The binder covered a patch on an HTH arsR-type domain-containing protein from Candidatus Uhrbacteria, where helices presented hydrophobic side chains among small polar and charged ones, next to a lysine-bearing loop and strand.

Target sequence: MLTEKELRENRKLFNGNDAHIVSMFKALNEINRYRILCILTKNPNLSVGDIAEILNISLSLASQHIKVLTQCRLLQKVRAGKKVMSQLEQDNPFVQAIVQVIQHAQKMT

Starting minibinder, 90 residues: FEEQYEALLALAAKYGVPQRFLDALEEVYQRALSSENGESKQARIAQKMQEFLNRVQEEEAKAAAKGEEFEFSEDEFENFLLDLFWILDQ

Predicted starting complex, target first:
Amino acid sequence: MLTEKELRENRKLFNGNDAHIVSMFKALNEINRYRILCILTKNPNLSVGDIAEILNISLSLASQHIKVLTQCRLLQKVRAGKKVMSQLEQDNPFVQAIVQVIQHAQKMT
Amino acid sequence: FEEQYEALLALAAKYGVPQRFLDALEEVYQRALSSENGESKQARIAQKMQEFLNRVQEEEAKAAAKGEEFEFSEDEFENFLLDLFWILDQ
């Protein structure tokens, strides 16, 4: 039986950021969106067109996936002159952790 | 709408844009024709197409005035196509 103190200590594991964490997992629960993160781990800046070509999907579908990833702060836009690119949101600790998972997963094969 | 679309196809052919851009442009056309709010989206898309056509014409004229060849930007064309998809996705 857990004491009242033990119950309070366990409840400290929950925080207001939990909903955002779940939204990022939901965003990655799609093969193309996971692969976009994989691509951007190796290629720091890519356009929507570059990503569409690598994944062999339409420009429209790539754009939709990138919007989902950007809205939950897994990706961010970077502009260099006329070129608009996507990159990993490096300041996001979840992204930092996911990069480790991706790198580990690649070594498993 | 049709006038701007045809002018845009001519522009794309003139500069030899990649096939993925031609495919995207056709998708824009078909979705604009079949949209439930089609007339409103067609008007917004036509406006964006005309703005892009005008900007290219202006840049072509600037290059010609300097005796230079205009450098068509695929990056700007891609950005323009993405703006059109944004309108269609509303």

Binder helices 2 and 4 formed the interface, surrounding target L59 and making salt bridges to target E53, K67 and K82. All the structures and changes in binding described here were computed, not measured.

## Candidate 1

The first mutations were S to Y at position 73, D to E at position 75 and L to F at position 81. Loop residue S73 had grazed target K82, while on helix 4, D75 lay against target K82 and K83, and L81 against target L59. The prediction: binding far below the starting design's. No reliable pose emerged. Larger side chains may have crowded the interface, but none could be blamed individually.

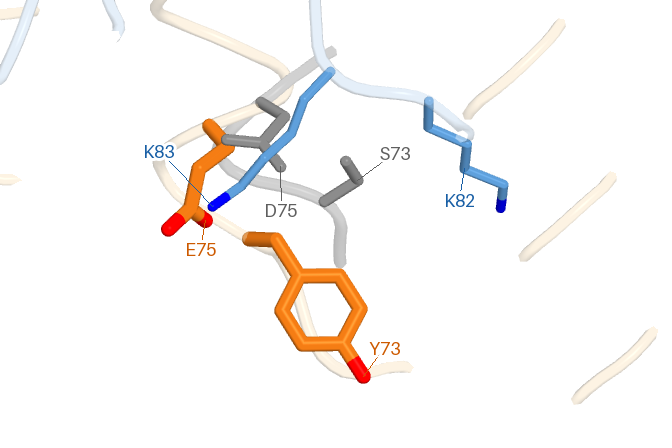
D to E at position 75 and S to Y at position 73, with old side chains gray, new ones orange, and target K82 and K83 blue. In every panel, a dashed line is a polar contact in that particular model; a bond that most other predictions lack is treated as absent in the text.

## Candidate 2

E to T at position 27 came with E to L at position 76. E27, on helix 2, had hydrogen-bonded to target S60, and E76, on helix 4, had packed against target K82 and formed a salt bridge with it. Relative to the working design, the pair seemed to strongly disfavor the modelled complex. The binder could not be placed confidently, perhaps because two polar anchors were altered together.

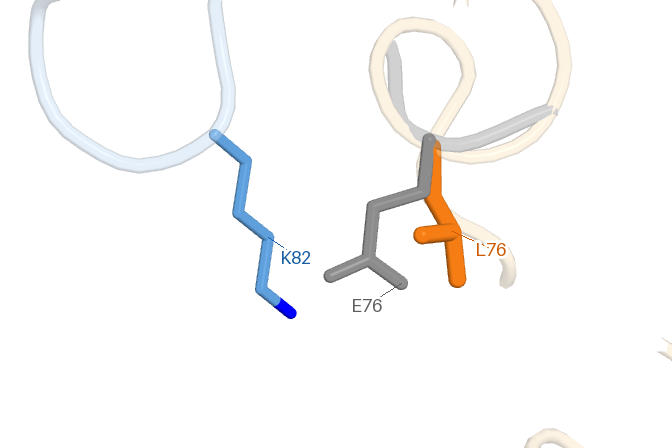
E to L at position 76 near target K82, overlaid on the earlier pose.

## Candidate 3

E to V at position 27 replaced only the hydrogen-bond partner of target S60. Once it was made, the binder was predicted to grip far more loosely than the working design. It had no convincing pose. Valine is short and its side chain cannot hydrogen-bond, suggesting that glutamate's reach and polarity mattered.

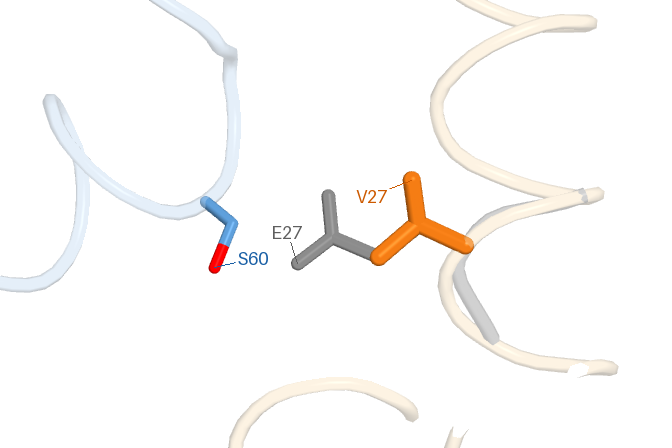
E to V at position 27 near target S60, overlaid on the earlier pose.

## Candidate 4

S to N at position 73 changed the loop residue that brushed target K82. This variant was predicted to bind about as well as the working design and was not kept. Asparagine made the same marginal contact, so the polar swap probably changed little here.

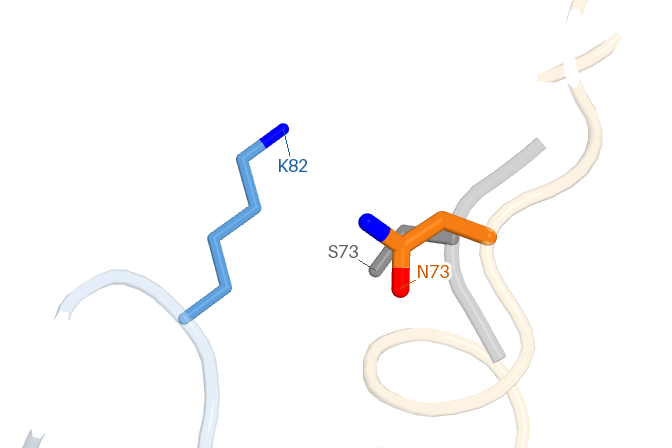
S to N at position 73 beside target K82.

## Candidate 5

Helix 4 received D to Y at position 75 and W to Q at position 86. D75 had rested against target K82 and K83, and W86 had only just reached target K67. The computed result: binding up, making this the working design.

Y75 kept both lysine contacts, while Q86 had no stable partner. Binder S73 now packed against target K82, and binder E78 gained a hydrogen bond to target S47. An aromatic ring may suit the lysines' hydrocarbon stems, though either mutation could have supplied the gain.

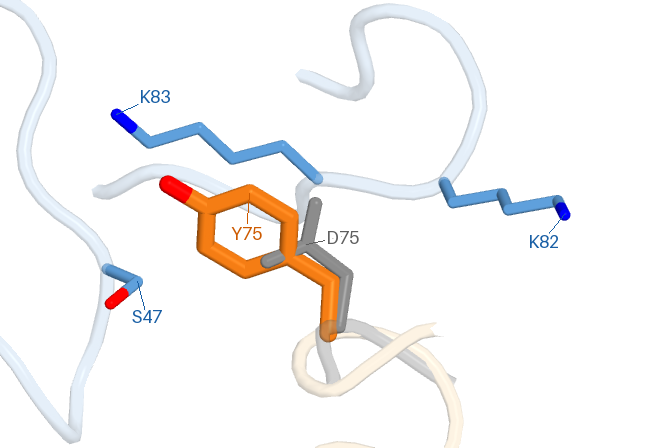
D to Y at position 75 with target S47, K82 and K83.

## Candidate 6

This candidate combined R to M at position 20, A to V at position 24 and N to V at position 79. On helix 2, R20 had formed a salt bridge with target E53 and A24 had touched target L59; on helix 4, N79 had hydrogen-bonded to the backbone of target K82. Compared with the working design, the trio was predicted to heavily disfavor complex formation. No dependable pose remained. Lost polar contacts and crowding at target L59 were both plausible causes.

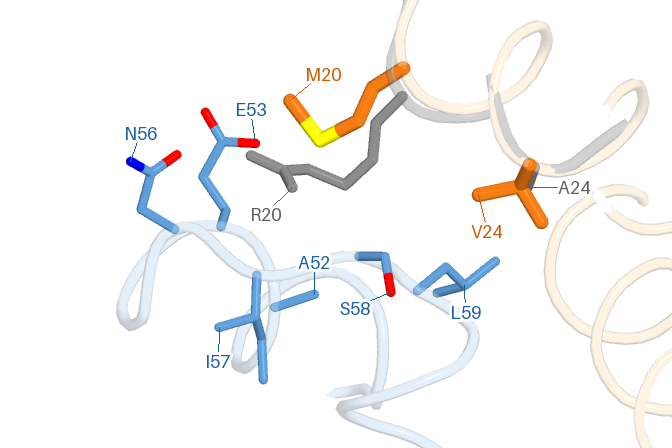
R to M at position 20 and A to V at position 24 near target E53 and L59, overlaid on the earlier pose.

## Candidate 7

S to I at position 73 replaced the serine now resting on target K82. With that mutation, the expected grip was much looser than the working design's. I73 made no lasting contact, binder E76 lost its packing and salt bridge with target K82, and binder E78 lost its bond to target S47. A branched hydrophobic residue may have distorted the loop leading into helix 4.

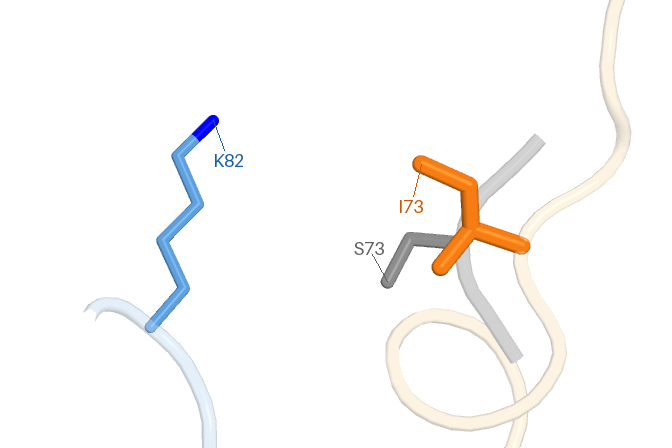
S to I at position 73 near target K82.

## Candidate 8

E to K at position 76 reversed the charge of the residue paired with target K82. The variant was predicted to bind far worse than the working design. No trustworthy pose was found, probably because attraction to that lysine had become repulsion.

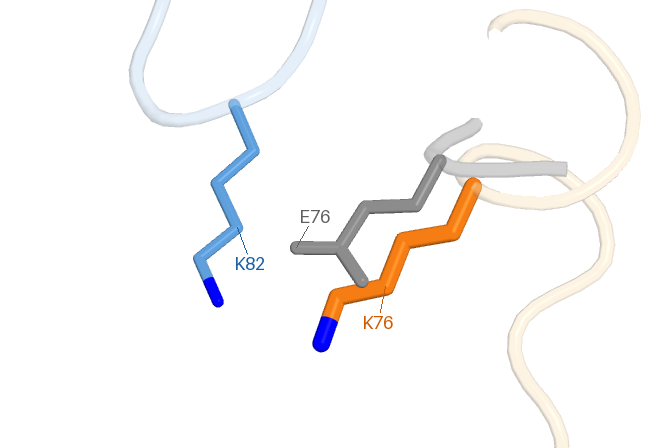
E to K at position 76 near target K82.

## Candidate 9

R to Q at position 31 changed a helix 2 residue that hydrogen-bonded to target S60 in the working design. The prediction: binding down. Q31 had no steady contact, and binder S73 no longer packed against target K82. Glutamine was probably too short to reach the target serine.

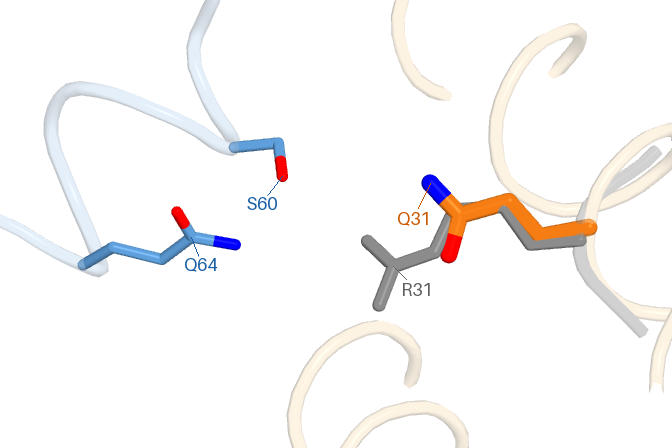
R to Q at position 31 with target S60 and Q64.

## Candidate 10

S to N at position 73 returned, now alongside Y75 and Q86, where the serine packed against target K82. Relative to the working design, it seemed to favor the modelled complex, and it was carried forward.

N73 packed against target K82, while binder Y75 lost that contact, which did not obviously explain the gain. Since the same mutation had been neutral earlier, its effect may have depended on the surrounding sequence.

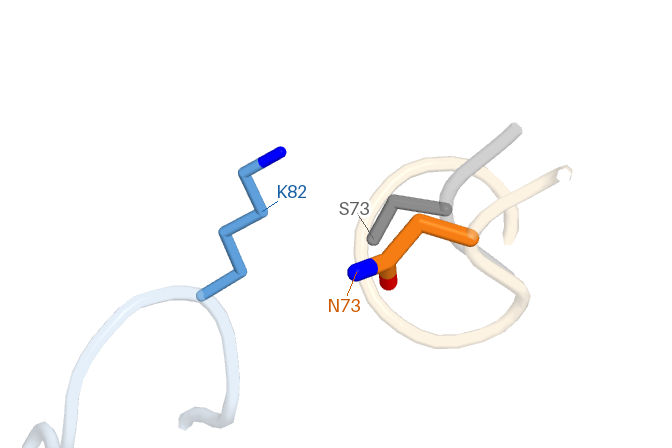
S to N at position 73 next to target K82.

## Candidate 11

The mutations were R to V at position 20, F to L at position 85 and Q to D at position 86. By now, R20 lay against target A52 and hydrogen-bonded to the backbone of target I57. On helix 4, F85 touched target S60 and Q86 had no regular partner. Once all three were made, the binder was predicted to grip more tightly, and it became the working design.

V20 packed against target E53 and L59, L85 touched target L59 and S60, and D86 formed a salt bridge with target K67. Fuller burial of the target leucine and the added charge pair could both have helped, but no mutation was tested alone.

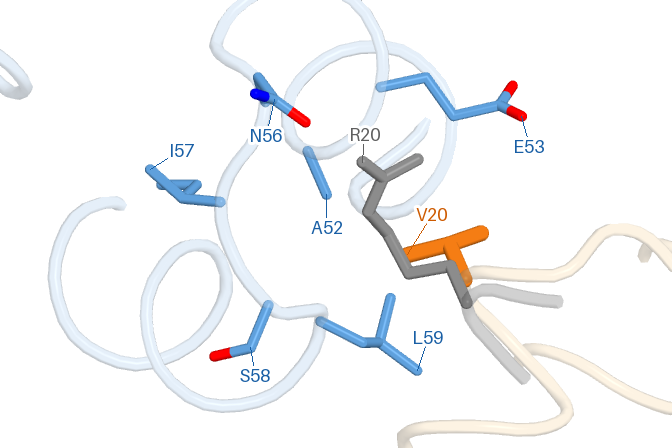
R to V at position 20 with target A52, E53, I57 and L59.

## Candidate 12

N to F at position 79 replaced the amide bonded to the backbone of target K82. This variant's computed binding was much worse than the working design's. F79 found no stable contact, and binder L85 came away from target L59. The ring's inability to make that backbone hydrogen bond was a likely cause.

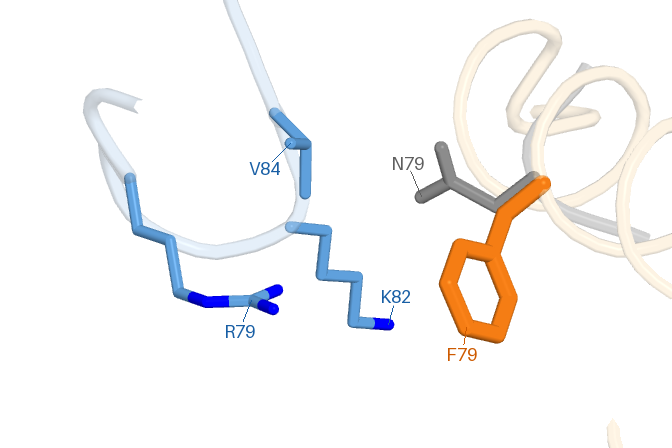
N to F at position 79 with target R79, K82 and V84.

## Candidate 13

E to D at position 78 shortened a helix 4 residue that hydrogen-bonded to target S47 and the backbone of target V48 and G49. The modelled outcome: binding sharply down against the working design. There was no reliable pose. Because the charge was unchanged, the site probably needed glutamate's extra methylene to bring the carboxylate within reach.

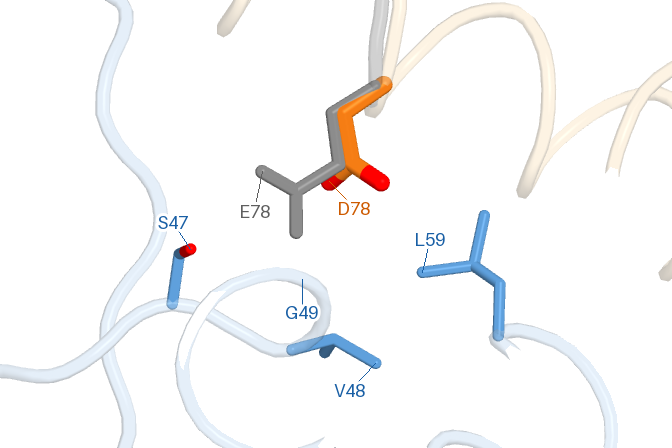
E to D at position 78 near target S47, V48 and G49, overlaid on the earlier pose.

## Candidate 14

E to R at position 6, on helix 1, accompanied S to E at position 40, on helix 3. Neither original residue had consistently touched the target. Relative to the working design, predicted complex formation seemed essentially unaffected, and the pair was not kept. The replacements also made no steady contact, which likely explained the tolerance.

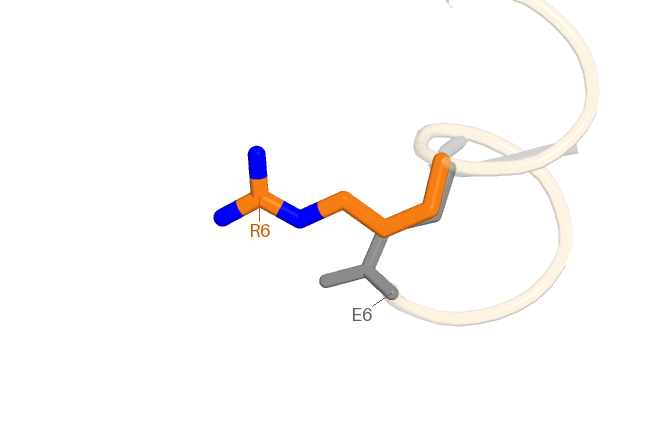
E to R at position 6, with no target residue close enough to draw.

## Candidate 15

A to Q at position 61 and A to S at position 65 changed two helix 3 residues without stable target contacts. With both made, the binder was expected to grip about as tightly as the working design, which stayed unchanged. The new side chains also lay outside the interface, presumably with little influence on it.

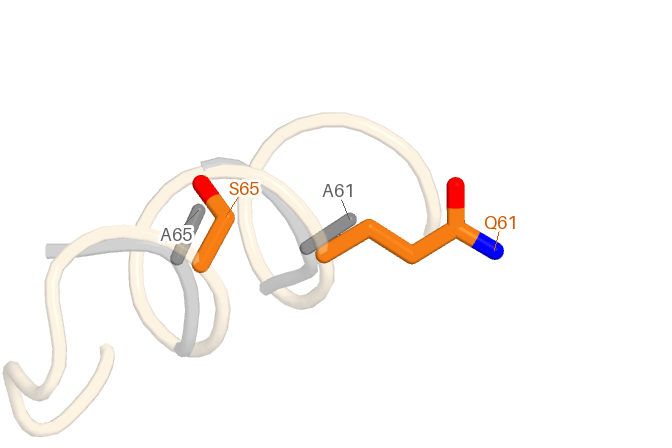
A to Q at position 61 and A to S at position 65, with no target residue nearby.

## Candidate 16

Helix 4 took E to N at position 78, L to W at position 82 and D to R at position 86. E78 had bonded to target S47, V48 and G49, L82 had packed against target V48 and L59, and D86 had paired with target K67. The variant was predicted to bind far worse than the working design. It could not be placed with confidence; disrupted hydrogen bonds, excess bulk and charge repulsion might each have contributed.

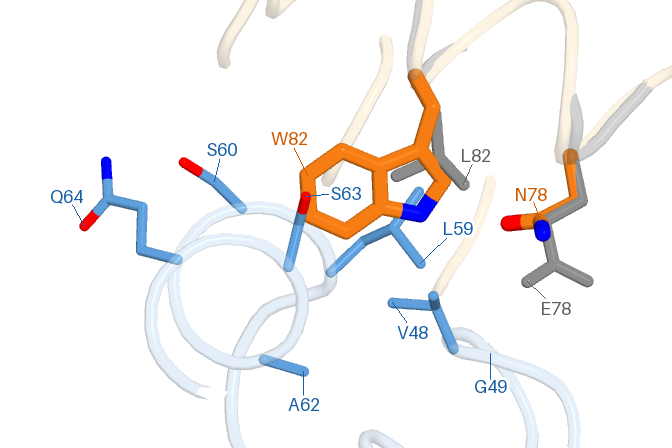
E to N at position 78 and L to W at position 82 near target V48, G49 and L59, overlaid on the earlier pose.

## Candidate 17

E to I at position 76 and L to F at position 82 replaced the salt-bridge partner of target K82 and the leucine against target V48 and L59. Compared with the working design, they appeared to strongly disfavor the computed complex. No convincing pose resulted. Losing the charge might have been enough, so phenylalanine's own effect remained unclear.

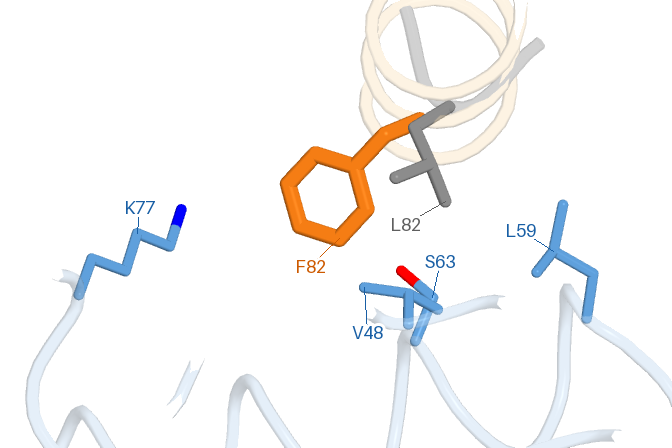
L to F at position 82 with target V48, L59 and S63.

## Candidate 18

A to I at position 24 enlarged a helix 2 residue touching target L59. Once it was made, the predicted grip was far looser than the working design's. The binder had no dependable placement, suggesting that isoleucine did not fit the space alanine occupied.

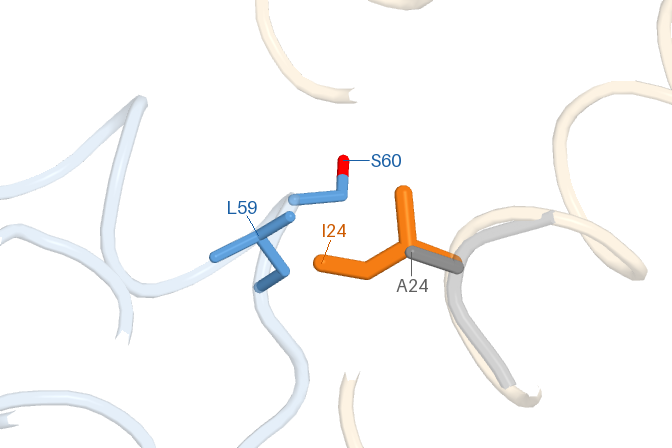
A to I at position 24 near target L59 and S60, overlaid on the earlier pose.

## What the predictions favored

The best design was candidate 11: FEEQYEALLALAAKYGVPQVFLDALEEVYQRALSSENGESKQARIAQKMQEFLNRVQEEEAKAAAKGEEFEFNEYEFENFLLDLLDILDQ

It carried V20, N73, Y75, L85 and D86, had a confidently modelled interface, and was predicted to bind far better than the start.

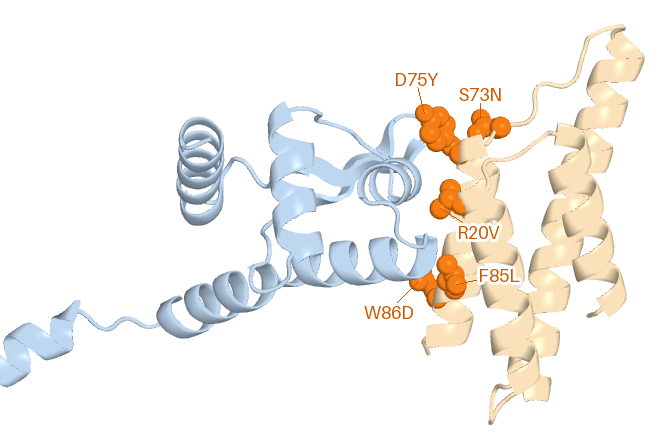
The final complex, with the target pale blue, the binder pale orange and side chains that differ from the start as orange spheres.

The predictions favored a close hydrophobic fit around target L59, supplied by binder V20, F21, A24, L81, L82 and L85. Every candidate that enlarged position 24, 81 or 82 fared much worse, although only position 24 was tested alone.

Around that core, they favored polar side chains with suitable reach: binder E78 for target S47 and the adjoining backbone, E27 for target S60, and N79 for the backbone of target K82. Arginine also outperformed glutamine at binder position 31. The target's lysines were best served by binder E76 opposite K82, D86 opposite K67, and Y75 along K82 and K83, though the latter two mutations arrived with others. At binder position 73, asparagine helped in the later background.

The changes to avoid, by these predictions, were isoleucine at binder position 73 or 24, a positive charge at 76, a shorter acid at 78, and hydrophobic replacements for the hydrogen-bonding residues at 27 and 79.